The target is a NUDIX hydrolase from Bacteria candidate phyla.

Target sequence: MTSPYTVGAFGIVLNEKKQVLLVLRNDIPFRNLPGGQLEDKESPRDAVIREVKEETGLQVKIDRLVGVYAKNDKNDVVFLFTCSVISGELTLNAEAKDFCWSDFDTLPSNLKQTHRVRLQDFFYASNDQLIMRVQDSSLTK

Starting nanobody (VHH), numbered sequentially along the chain: QVQLVESGGGLVQAEGSLRLSCLVSGDYSSTDVLGWYRQAPGKQREFVARILSDGDTLYADSVRGRFTISKDNSKKTLYLQMGSLQPEDTAVYYCRLLSSRVYWGQGTQVTVSS

In silico complex, binder last:
């Protein structure tokens, strides 16, 4: 028997200007996309909505599934969605010390590399392409 | 669904000018973000310019001052006015629309002769 997989869901949260929300973590010197692991009996769509609200204060809706990401070195699968803001305001908390709305053309240098690749996949993918990629989770640790 | 069709490419002498157009058809919103990208042979596609829904513009350093992006929402058309063209501007130019997903056109060739 193999170790069980964990499942994660992350959001490309877009504002009205189509800038992406990035979170600066309190525990590491990197920005990343909001998201996290699914809880018991939770769908990936519900997980990303919950995680965005918990980490940022924003209420979002899912627009579309962008892709599914696996790891070379972990039993982990991540669903990536685009989301749009319904309501709420960015609120600092124990997990996040800063937020920014970033233009896709000028992503910050301190963006976590695995999430940079996911954003580039979204941005440069051919029309109608669903992204399926395998990443190495240890690139920056 | 959205379709993007670029036009206006061609051969031009160095220091010349060219105007590219991109016709947007389908479910276009005035809040969508339009831009231009280019790809020279053997190189990665690179950013040229983009225009936000409020009219704010951003240019790559290599084209700032020489290129002007604009749009006409009533004609559903994005423009790129290219001036002071140099051989290094030779590339396929792509129109891009950013909404909840990204749409790319098929591209138009620009060739700048020395």
């Amino acid at each position: 028997m193999t170790s069980p997989y964990t499942v994660g869901a992350f959001g490309i949260v877009l504002n009205e200007k189509k800038q992406v929300l990035l979170v600066l973590r309190n525990d590491i010197p990197f920005r990343n996309l909001p998201g996290g692991q699914l809880e018991d009996k939770e769908s990936p769509r519900d997980a990303v909505i919950r995680e965005v609200k918990e980490e940022t204060g924003l209420q979002v809706k899912i627009d579309r599934l962008v892709g599914v990401y696996a790891k070379n070195d972990k039993n982990d699968v991540v669903f990536l969605f685009t989301c749009s803001v319904i309501s709420g305001e960015l609120t600092l908390n124990a997990e996040a010390k800063d937020f920014c709305w970033s233009d896709f053309d000028t992503l910050p240098s301190n963006l976590k590399q695995t999430h940079r690749v996911r954003l580039q996949d979204f941005f440069y993918a051919s029309n109608d392409q669903l992204i399926m990629r395998v990443q190495d989770s240890s690139l920056t640790k | 669904q959205v379709q993007l069709v670029e036009s206006g490419g061609g051969l031009v002498q160095a220091e010349g000018s060219l105007r590219l157009s991109c016709l947007v058809s389908g479910d276009y919103s005035s809040t969508d973000v339009l831009g231009w990208y280019r790809q020279a042979p053997g190189k990665q596609r690179e950013f040229v310019a983009r225009i936000l829904s409020d009219g704010d513009t951003l240019y790559a350093d290599s084209v700032r001052g020489r290129f002007t992006i604009s749009k006409d929402n009533s004609k559903k058309t994005l423009y790129l006015q290219m001036g002071s063209l140099q051989p290094e501007d030779t590339a396929v130019y792509y129109c891009r629309l950013l909404s909840s997903r990204v749409y790319w056109g098929q591209g138009t060739q620009v060739t700048v002769s020395s």

All structures and binding effects described here are computed, and none is measured.

## Variant 1: R96Y, S99K, Y103K

The starting nanobody is the first template, and these mutations all fall in its CDR3. R96 forms a salt bridge with target D105 and rests on F123, S99 grazes target L14 and K18, and Y103 lies against target N127.

Computed binding goes down, so the template stays. The variant has no reliable pose from which to read contacts. Losing the salt bridge may contribute, but the three mutations cannot be separated.

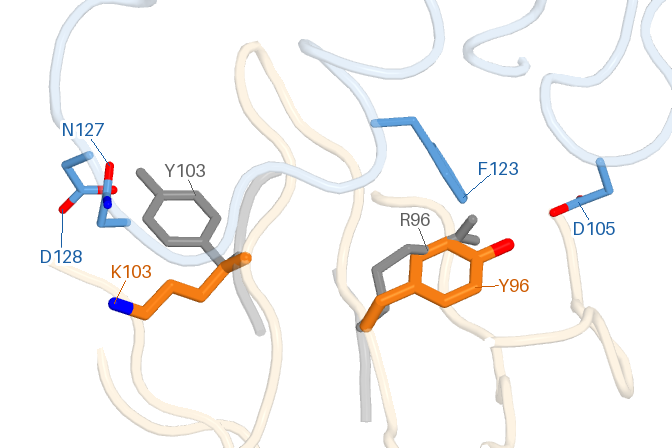
R96Y and Y103K near target D105, F123, N127 and D128, with old side chains in gray, new ones in orange and target residues in blue. Each close-up shows one of several predicted models, with close polar atoms joined by dashes; only those that persist from model to model count as bonds in the text.

## Variant 2: R50L, Y103S

Leucine replaces R50 in CDR2, the salt-bridge partner of target D103, and serine replaces the Y103 ring beside target N127.

This variant is expected to be a much weaker binder and is dropped. Its placement is uncertain, though leucine cannot pair with a carboxylate and serine offers little packing surface.

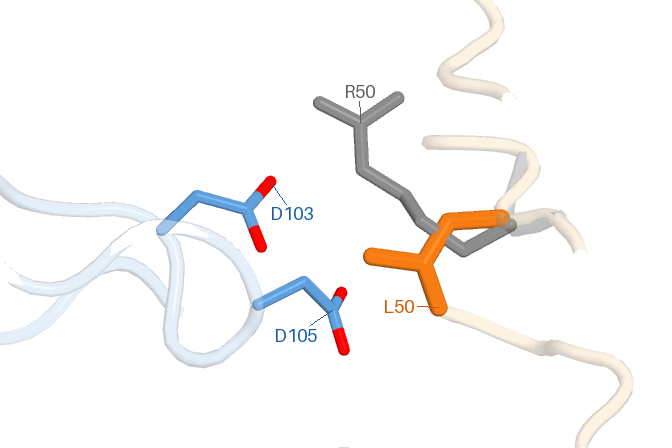
R50L overlaid on the template's pose, with target D103 and D105.

## Variant 3: R96Y, L98Y, R101G

In CDR3, R96 pairs with target D105, while L98 nestles among target K18, F104 and F122. Binder R101 bridges to target D128 and lies against the similarly charged target R64.

The combination is computed to be strongly unfavorable, and the template is unchanged. No dependable pose emerges. Tyrosine may be too bulky for the leucine's site, and glycine may loosen the loop.

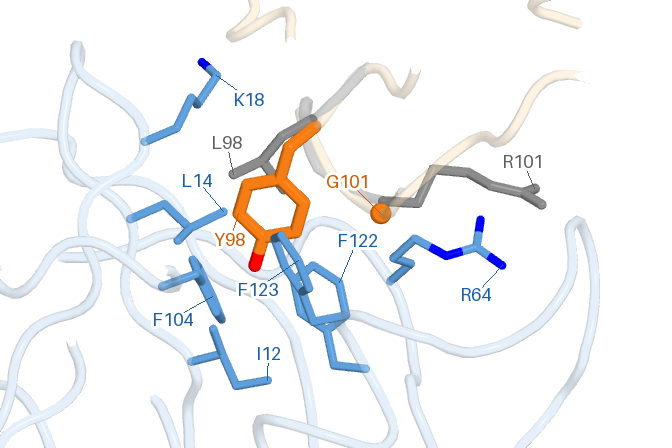
L98Y and R101G overlaid on the template's pose, with target K18, R64, F104, F122 and F123.

## Variant 4: V33Y, S99G, Y103F

V33 in CDR1, which leans on target K18, becomes a large aromatic. In CDR3, S99 loses its side chain near target L14 and K18, and Y103, against target N127, loses its hydroxyl.

Computed binding goes down sharply, and none of the mutations is kept. Crowding near target K18 or a more flexible CDR3 could be responsible, but the pose is too uncertain to tell.

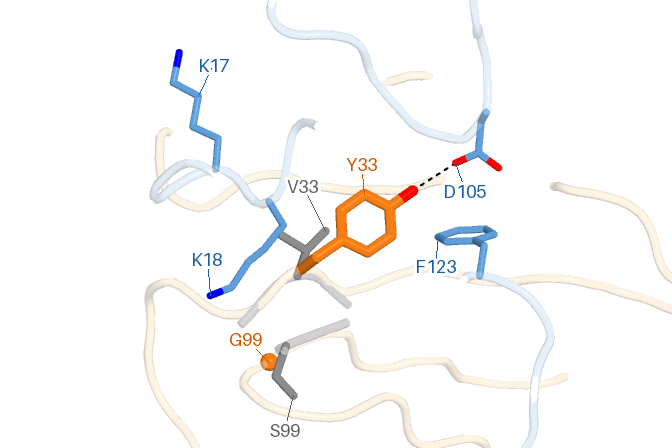
V33Y and S99G with target K17, K18, D105 and F123.

## Variant 5: D54W, S100L

Two polar binder residues become hydrophobic. D54 in CDR2 forms a salt bridge with target K17. S100 in CDR3 sits against target D63 and makes a backbone hydrogen bond to target T82.

The pair is computed to be highly unfavorable and is discarded. New contacts cannot be assigned. Plausibly, tryptophan forfeits the charge pair while leucine makes a poor neighbor for the acidic target D63.

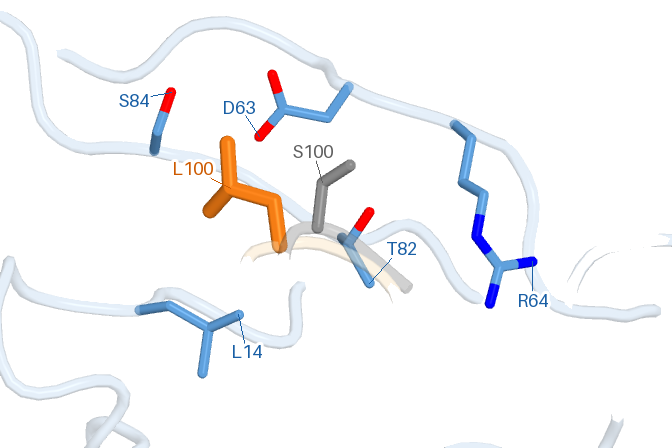
S100L with target L14, D63, R64, T82 and S84.

## Variant 6: V33R, R50I

Arginine replaces binder V33 next to target K18, and isoleucine replaces binder R50, the partner of target D103.

A much weaker binder is expected, so the template stands. Without a trustworthy pose, one can only infer an electrostatic cost: a positive charge arrives beside a lysine, and another leaves an acidic patch.

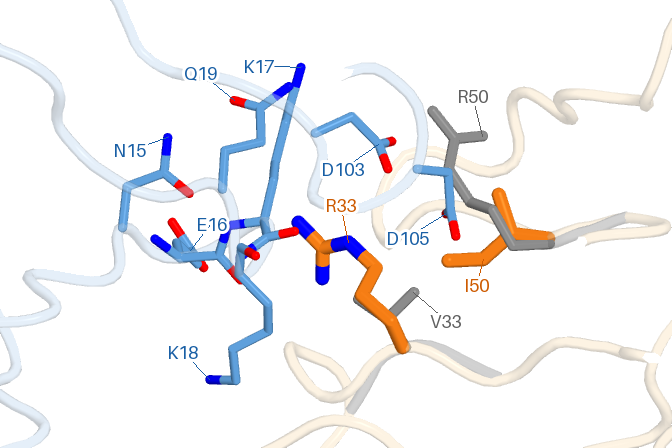
V33R and R50I overlaid on the template's pose, with target E16, K17, K18, D103 and D105.

## Variant 7: R96K, S99G, R101Q

Within CDR3, R96 keeps its charge as a lysine opposite target D105, and S99, lightly touching target L14 and K18, becomes glycine. R101, between target R64 and D128, turns neutral.

Computed binding goes down steeply, and the set is dropped. The complex has no settled geometry. Glutamine would remove the repulsion from target R64 along with the salt bridge to D128, and glycine may again loosen the loop, but neither effect is isolated.

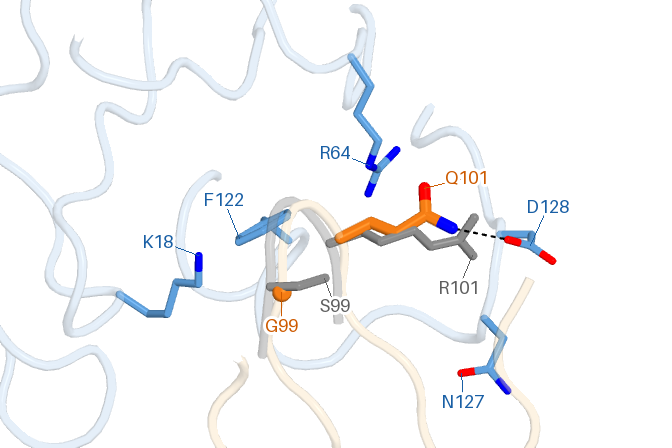
R101Q and S99G with target K18, R64, F122, N127 and D128.

## Variant 8: D32R, S53T, L58I

These positions lie at the rim of the interface. D32 in CDR1 brushes target K18. In CDR2, S53 has no lasting contact and L58 only just reaches target D103 and T106.

The mutations are computed to be very unfavorable and are not retained. No clear pose results, and the faint original contacts do not explain so large a loss. Charge reversal near target K18 is one possibility.

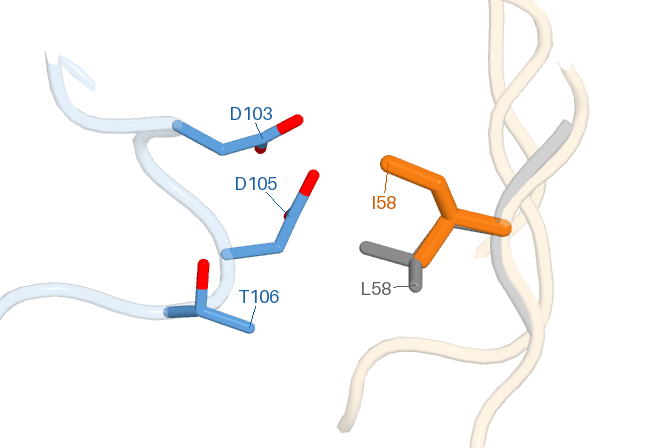
L58I overlaid on the template's pose, with target D103, D105 and T106.

## Variant 9: D54F, Y103R

Phenylalanine takes the place of binder D54, which pairs with target K17, and arginine replaces binder Y103 against target N127.

The variant is expected to be a far weaker binder than the template, which remains. It cannot be placed reliably. As in variant 5, an aromatic ring displaces an acid facing a lysine, which may account for part of the loss.

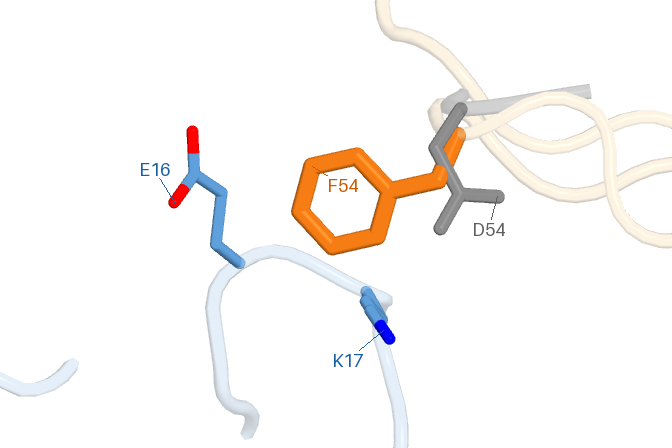
D54F overlaid on the template's pose, with target E16 and K17.

## Variant 10: D54T, Y103D

The same binder positions now take small polar side chains: threonine for D54 opposite target K17, and aspartate for Y103 beside target N127.

Computed binding goes down by a wide margin, leaving the template as it is. The pose is again unresolved. All three D54 replacements remove the negative charge, suggesting that it helps this template, although each comes with a second mutation.

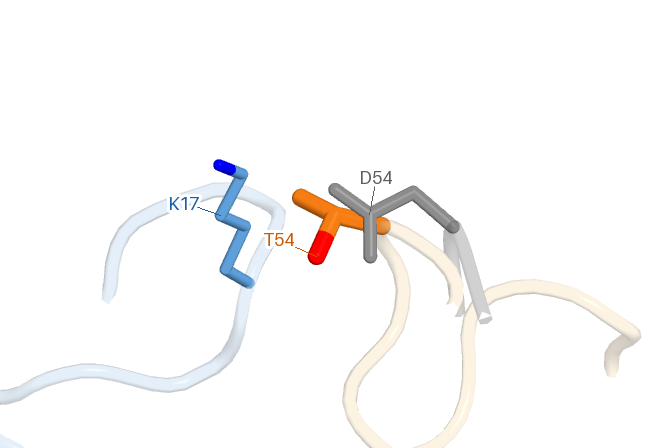
D54T overlaid on the template's pose, with target K17.

## Variant 11: R96F, R101Y

Both CDR3 arginines become aromatic. R96 pairs with target D105 and rests on F123, and R101 pairs with target D128 while lying close to the positive target R64.

This variant is expected to be a stronger binder and becomes the template. Y101 packs against target R64 and N127, whereas F96 makes no persistent contact. Binder S100 and V102 gain backbone hydrogen bonds to target R64 and N127, respectively. Meanwhile, binder Y37 loses its hydrogen bond to target D105, and binder R50 its salt bridge to target D103. Reduced repulsion and a better seated CDR3 backbone may outweigh those losses, though neither mutation can be credited alone.

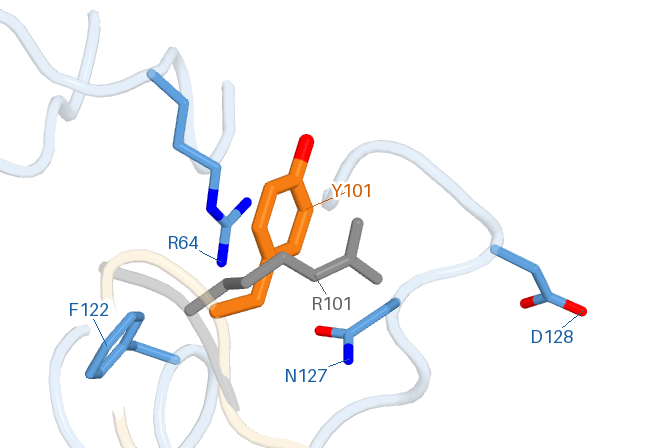
R101Y with target R64, F122, N127 and D128.

## Variant 12: S100W, Y101W, Y103W

Three tryptophans enter CDR3 of the new template. S100 contacts target D63 and makes a backbone hydrogen bond to target R64, Y101 lies on target R64 and N127, and Y103 skims N127.

The change is computed to be unfavorable and is not kept. W100 packs against target K18 and D63, W101 against target R64, N127 and D128, and W103 against N127. Framework Y37 and R45 reach target Y124, and binder R50 regains target D103. The added contacts do not explain the decline, but position 100 loses its backbone hydrogen bond, so the bulky rings may strain the loop.

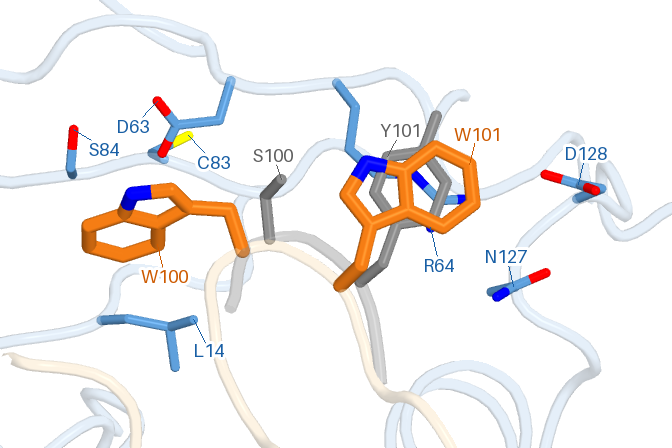
S100W and Y101W with target L14, D63, R64, N127 and D128.

## Variant 13: D56E, S100T

Both mutations are conservative. D56 in CDR2, which scarcely reaches target K17, grows by one methylene. Binder S100, beside target D63 and R64, gains a methyl group.

Computed binding is essentially unchanged, and variant 11 remains the template. E56 forms a salt bridge with target K17, T100 preserves the serine's contacts, and binder T31 gains a hydrogen bond to target K18. The new polar contacts may only just repay the cost of shedding water.

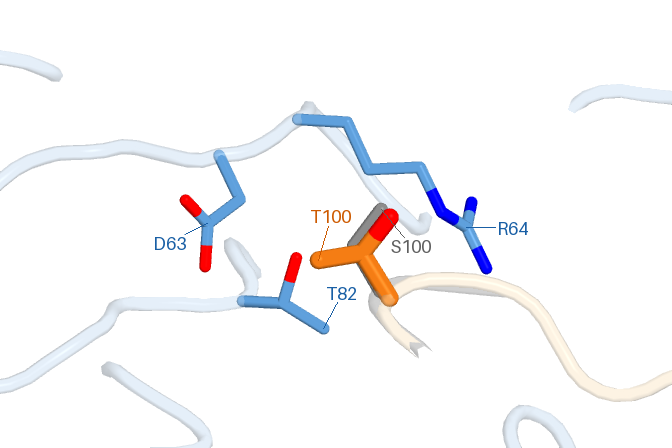
S100T with target D63, R64 and T82.

## Variant 14: S30D, T31N, Y101R

In CDR1, S30 has no stable contact and T31 grazes target E16 and K18. Binder Y101, lying on target R64 and N127, reverts to arginine.

A weaker binder is expected, and the template is retained. D30 and N31 add no contacts. R101 packs against target R64 and N127, hydrogen bonds to the N127 backbone and pairs with D128, while binder R50 recovers target D103. However, like charges meet again at target R64, and binder S100 and V102 lose their backbone hydrogen bonds to target R64 and N127. In this combination, the restored salt bridges apparently do not compensate.

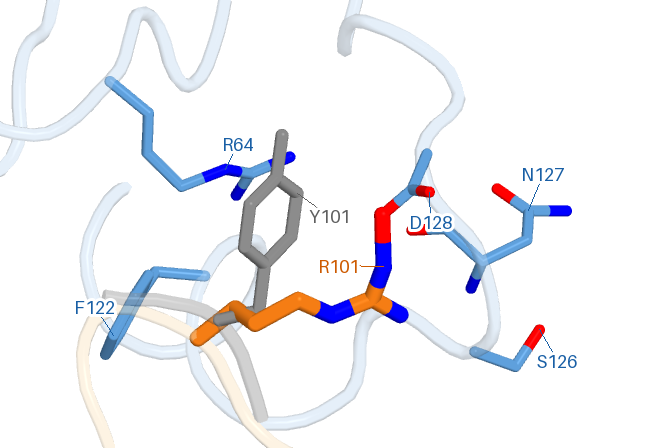
Y101R with target R64, F122, S126, N127 and D128.

## Variant 15: T31L, S53D

Leucine replaces T31 in CDR1, at the fringe of target E16 and K18. Aspartate replaces S53 in CDR2, which has no regular partner.

The pair is computed to be unfavorable and is set aside. L31 stays marginal and D53 finds no partner, although binder R45 meets target Y124 and binder R50 again pairs with target D103. These contacts leave the decline unexplained.

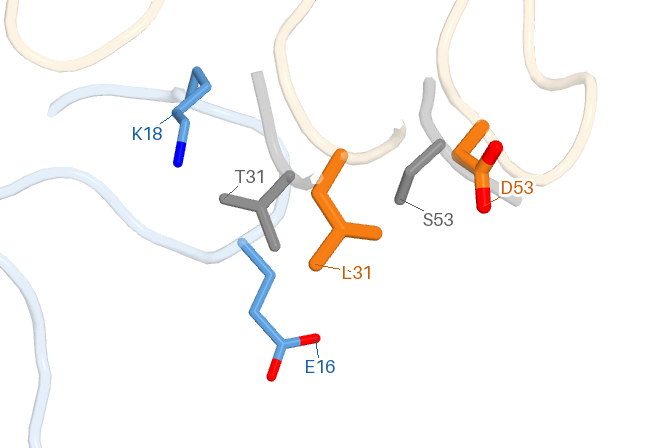
T31L and S53D with target E16 and K18.

## Variant 16: T31S, L58K, Y101R

Binder T31, in light contact with target E16 and K18, shrinks to serine. L58 in CDR2, which brushes target D103, becomes lysine, and binder Y101, on target R64 and N127, becomes arginine.

Computed binding goes up by a large margin, and this variant becomes the template. K58 forms salt bridges with both target D103 and D105, while S31 remains peripheral. R101 packs against target R64, despite their shared charge, and against N127, whose backbone it hydrogen bonds. Binder S100 now rests on target R64 and shifts its backbone hydrogen bond from there to target T82. Framework R45 settles against target Y124.

Since Y101R also appears in variant 14, where computed binding goes down, the likeliest source of the gain is K58 complementing two neighboring carboxylates. No variant tests it alone.

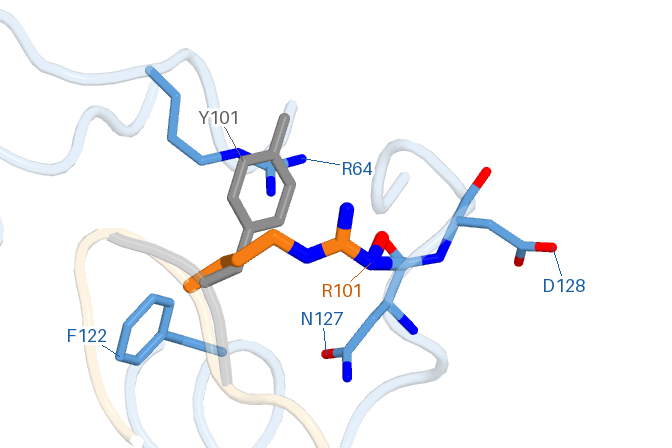
Y101R with target R64, F122, N127 and D128.

## What the target wants from a binder

The best design overall is variant 16, which is expected to be a much stronger binder than the starting nanobody and has a confidently predicted interface. It carries T31S, L58K and R96F, with position 101 back at its original arginine.

Final sequence: QVQLVESGGGLVQAEGSLRLSCLVSGDYSSSDVLGWYRQAPGKQREFVARILSDGDTKYADSVRGRFTISKDNSKKTLYLQMGSLQPEDTAVYYCFLLSSRVYWGQGTQVTVSS

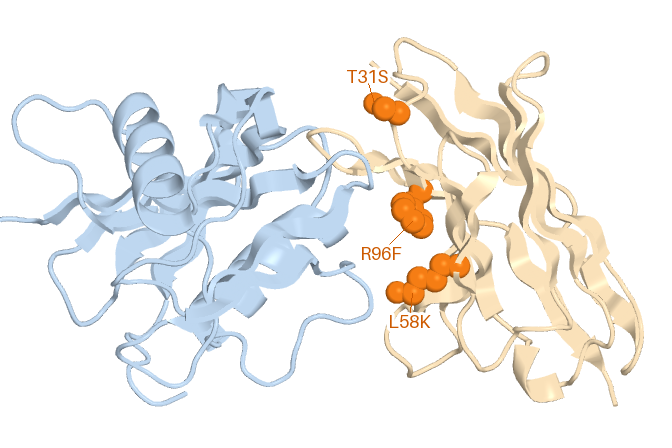
The whole final complex, with the target in pale blue, the binder in pale orange and the side chains of T31S, L58K and R96F as orange spheres.

The predictions favor a hydrophobic center over the target's helical F122, F123 and Y124. Binder L98 and V102 cover it together with framework Y37, R45 and W104, and W104 also hydrogen bonds to the target F123 backbone. Nearby, binder V33 and L52 supply aliphatic surfaces for target K18 and K17.

At the target's acidic D103 and D105, the predictions favor a positive side chain, apparently best placed as lysine at binder position 58, with F47 packing alongside. Placement seems to matter, because the salt bridge from binder R50 returns in several variants without an overall gain, and position 96 can do without its charge. In CDR3, serine or threonine at 100 permits backbone hydrogen bonding to the target strands, and position 101 accommodates tyrosine or arginine against target R64 and N127, depending on the accompanying mutations.

The predictions disfavor combinations with bulky residues at binder positions 33, 98 or 100, glycine in CDR3, or arginine in CDR1 near target K18. On the starting template, they also disfavor sets that remove the charge of R50 or D54. Because every variant carries several mutations, these cautions apply more firmly to the combinations than to any single residue.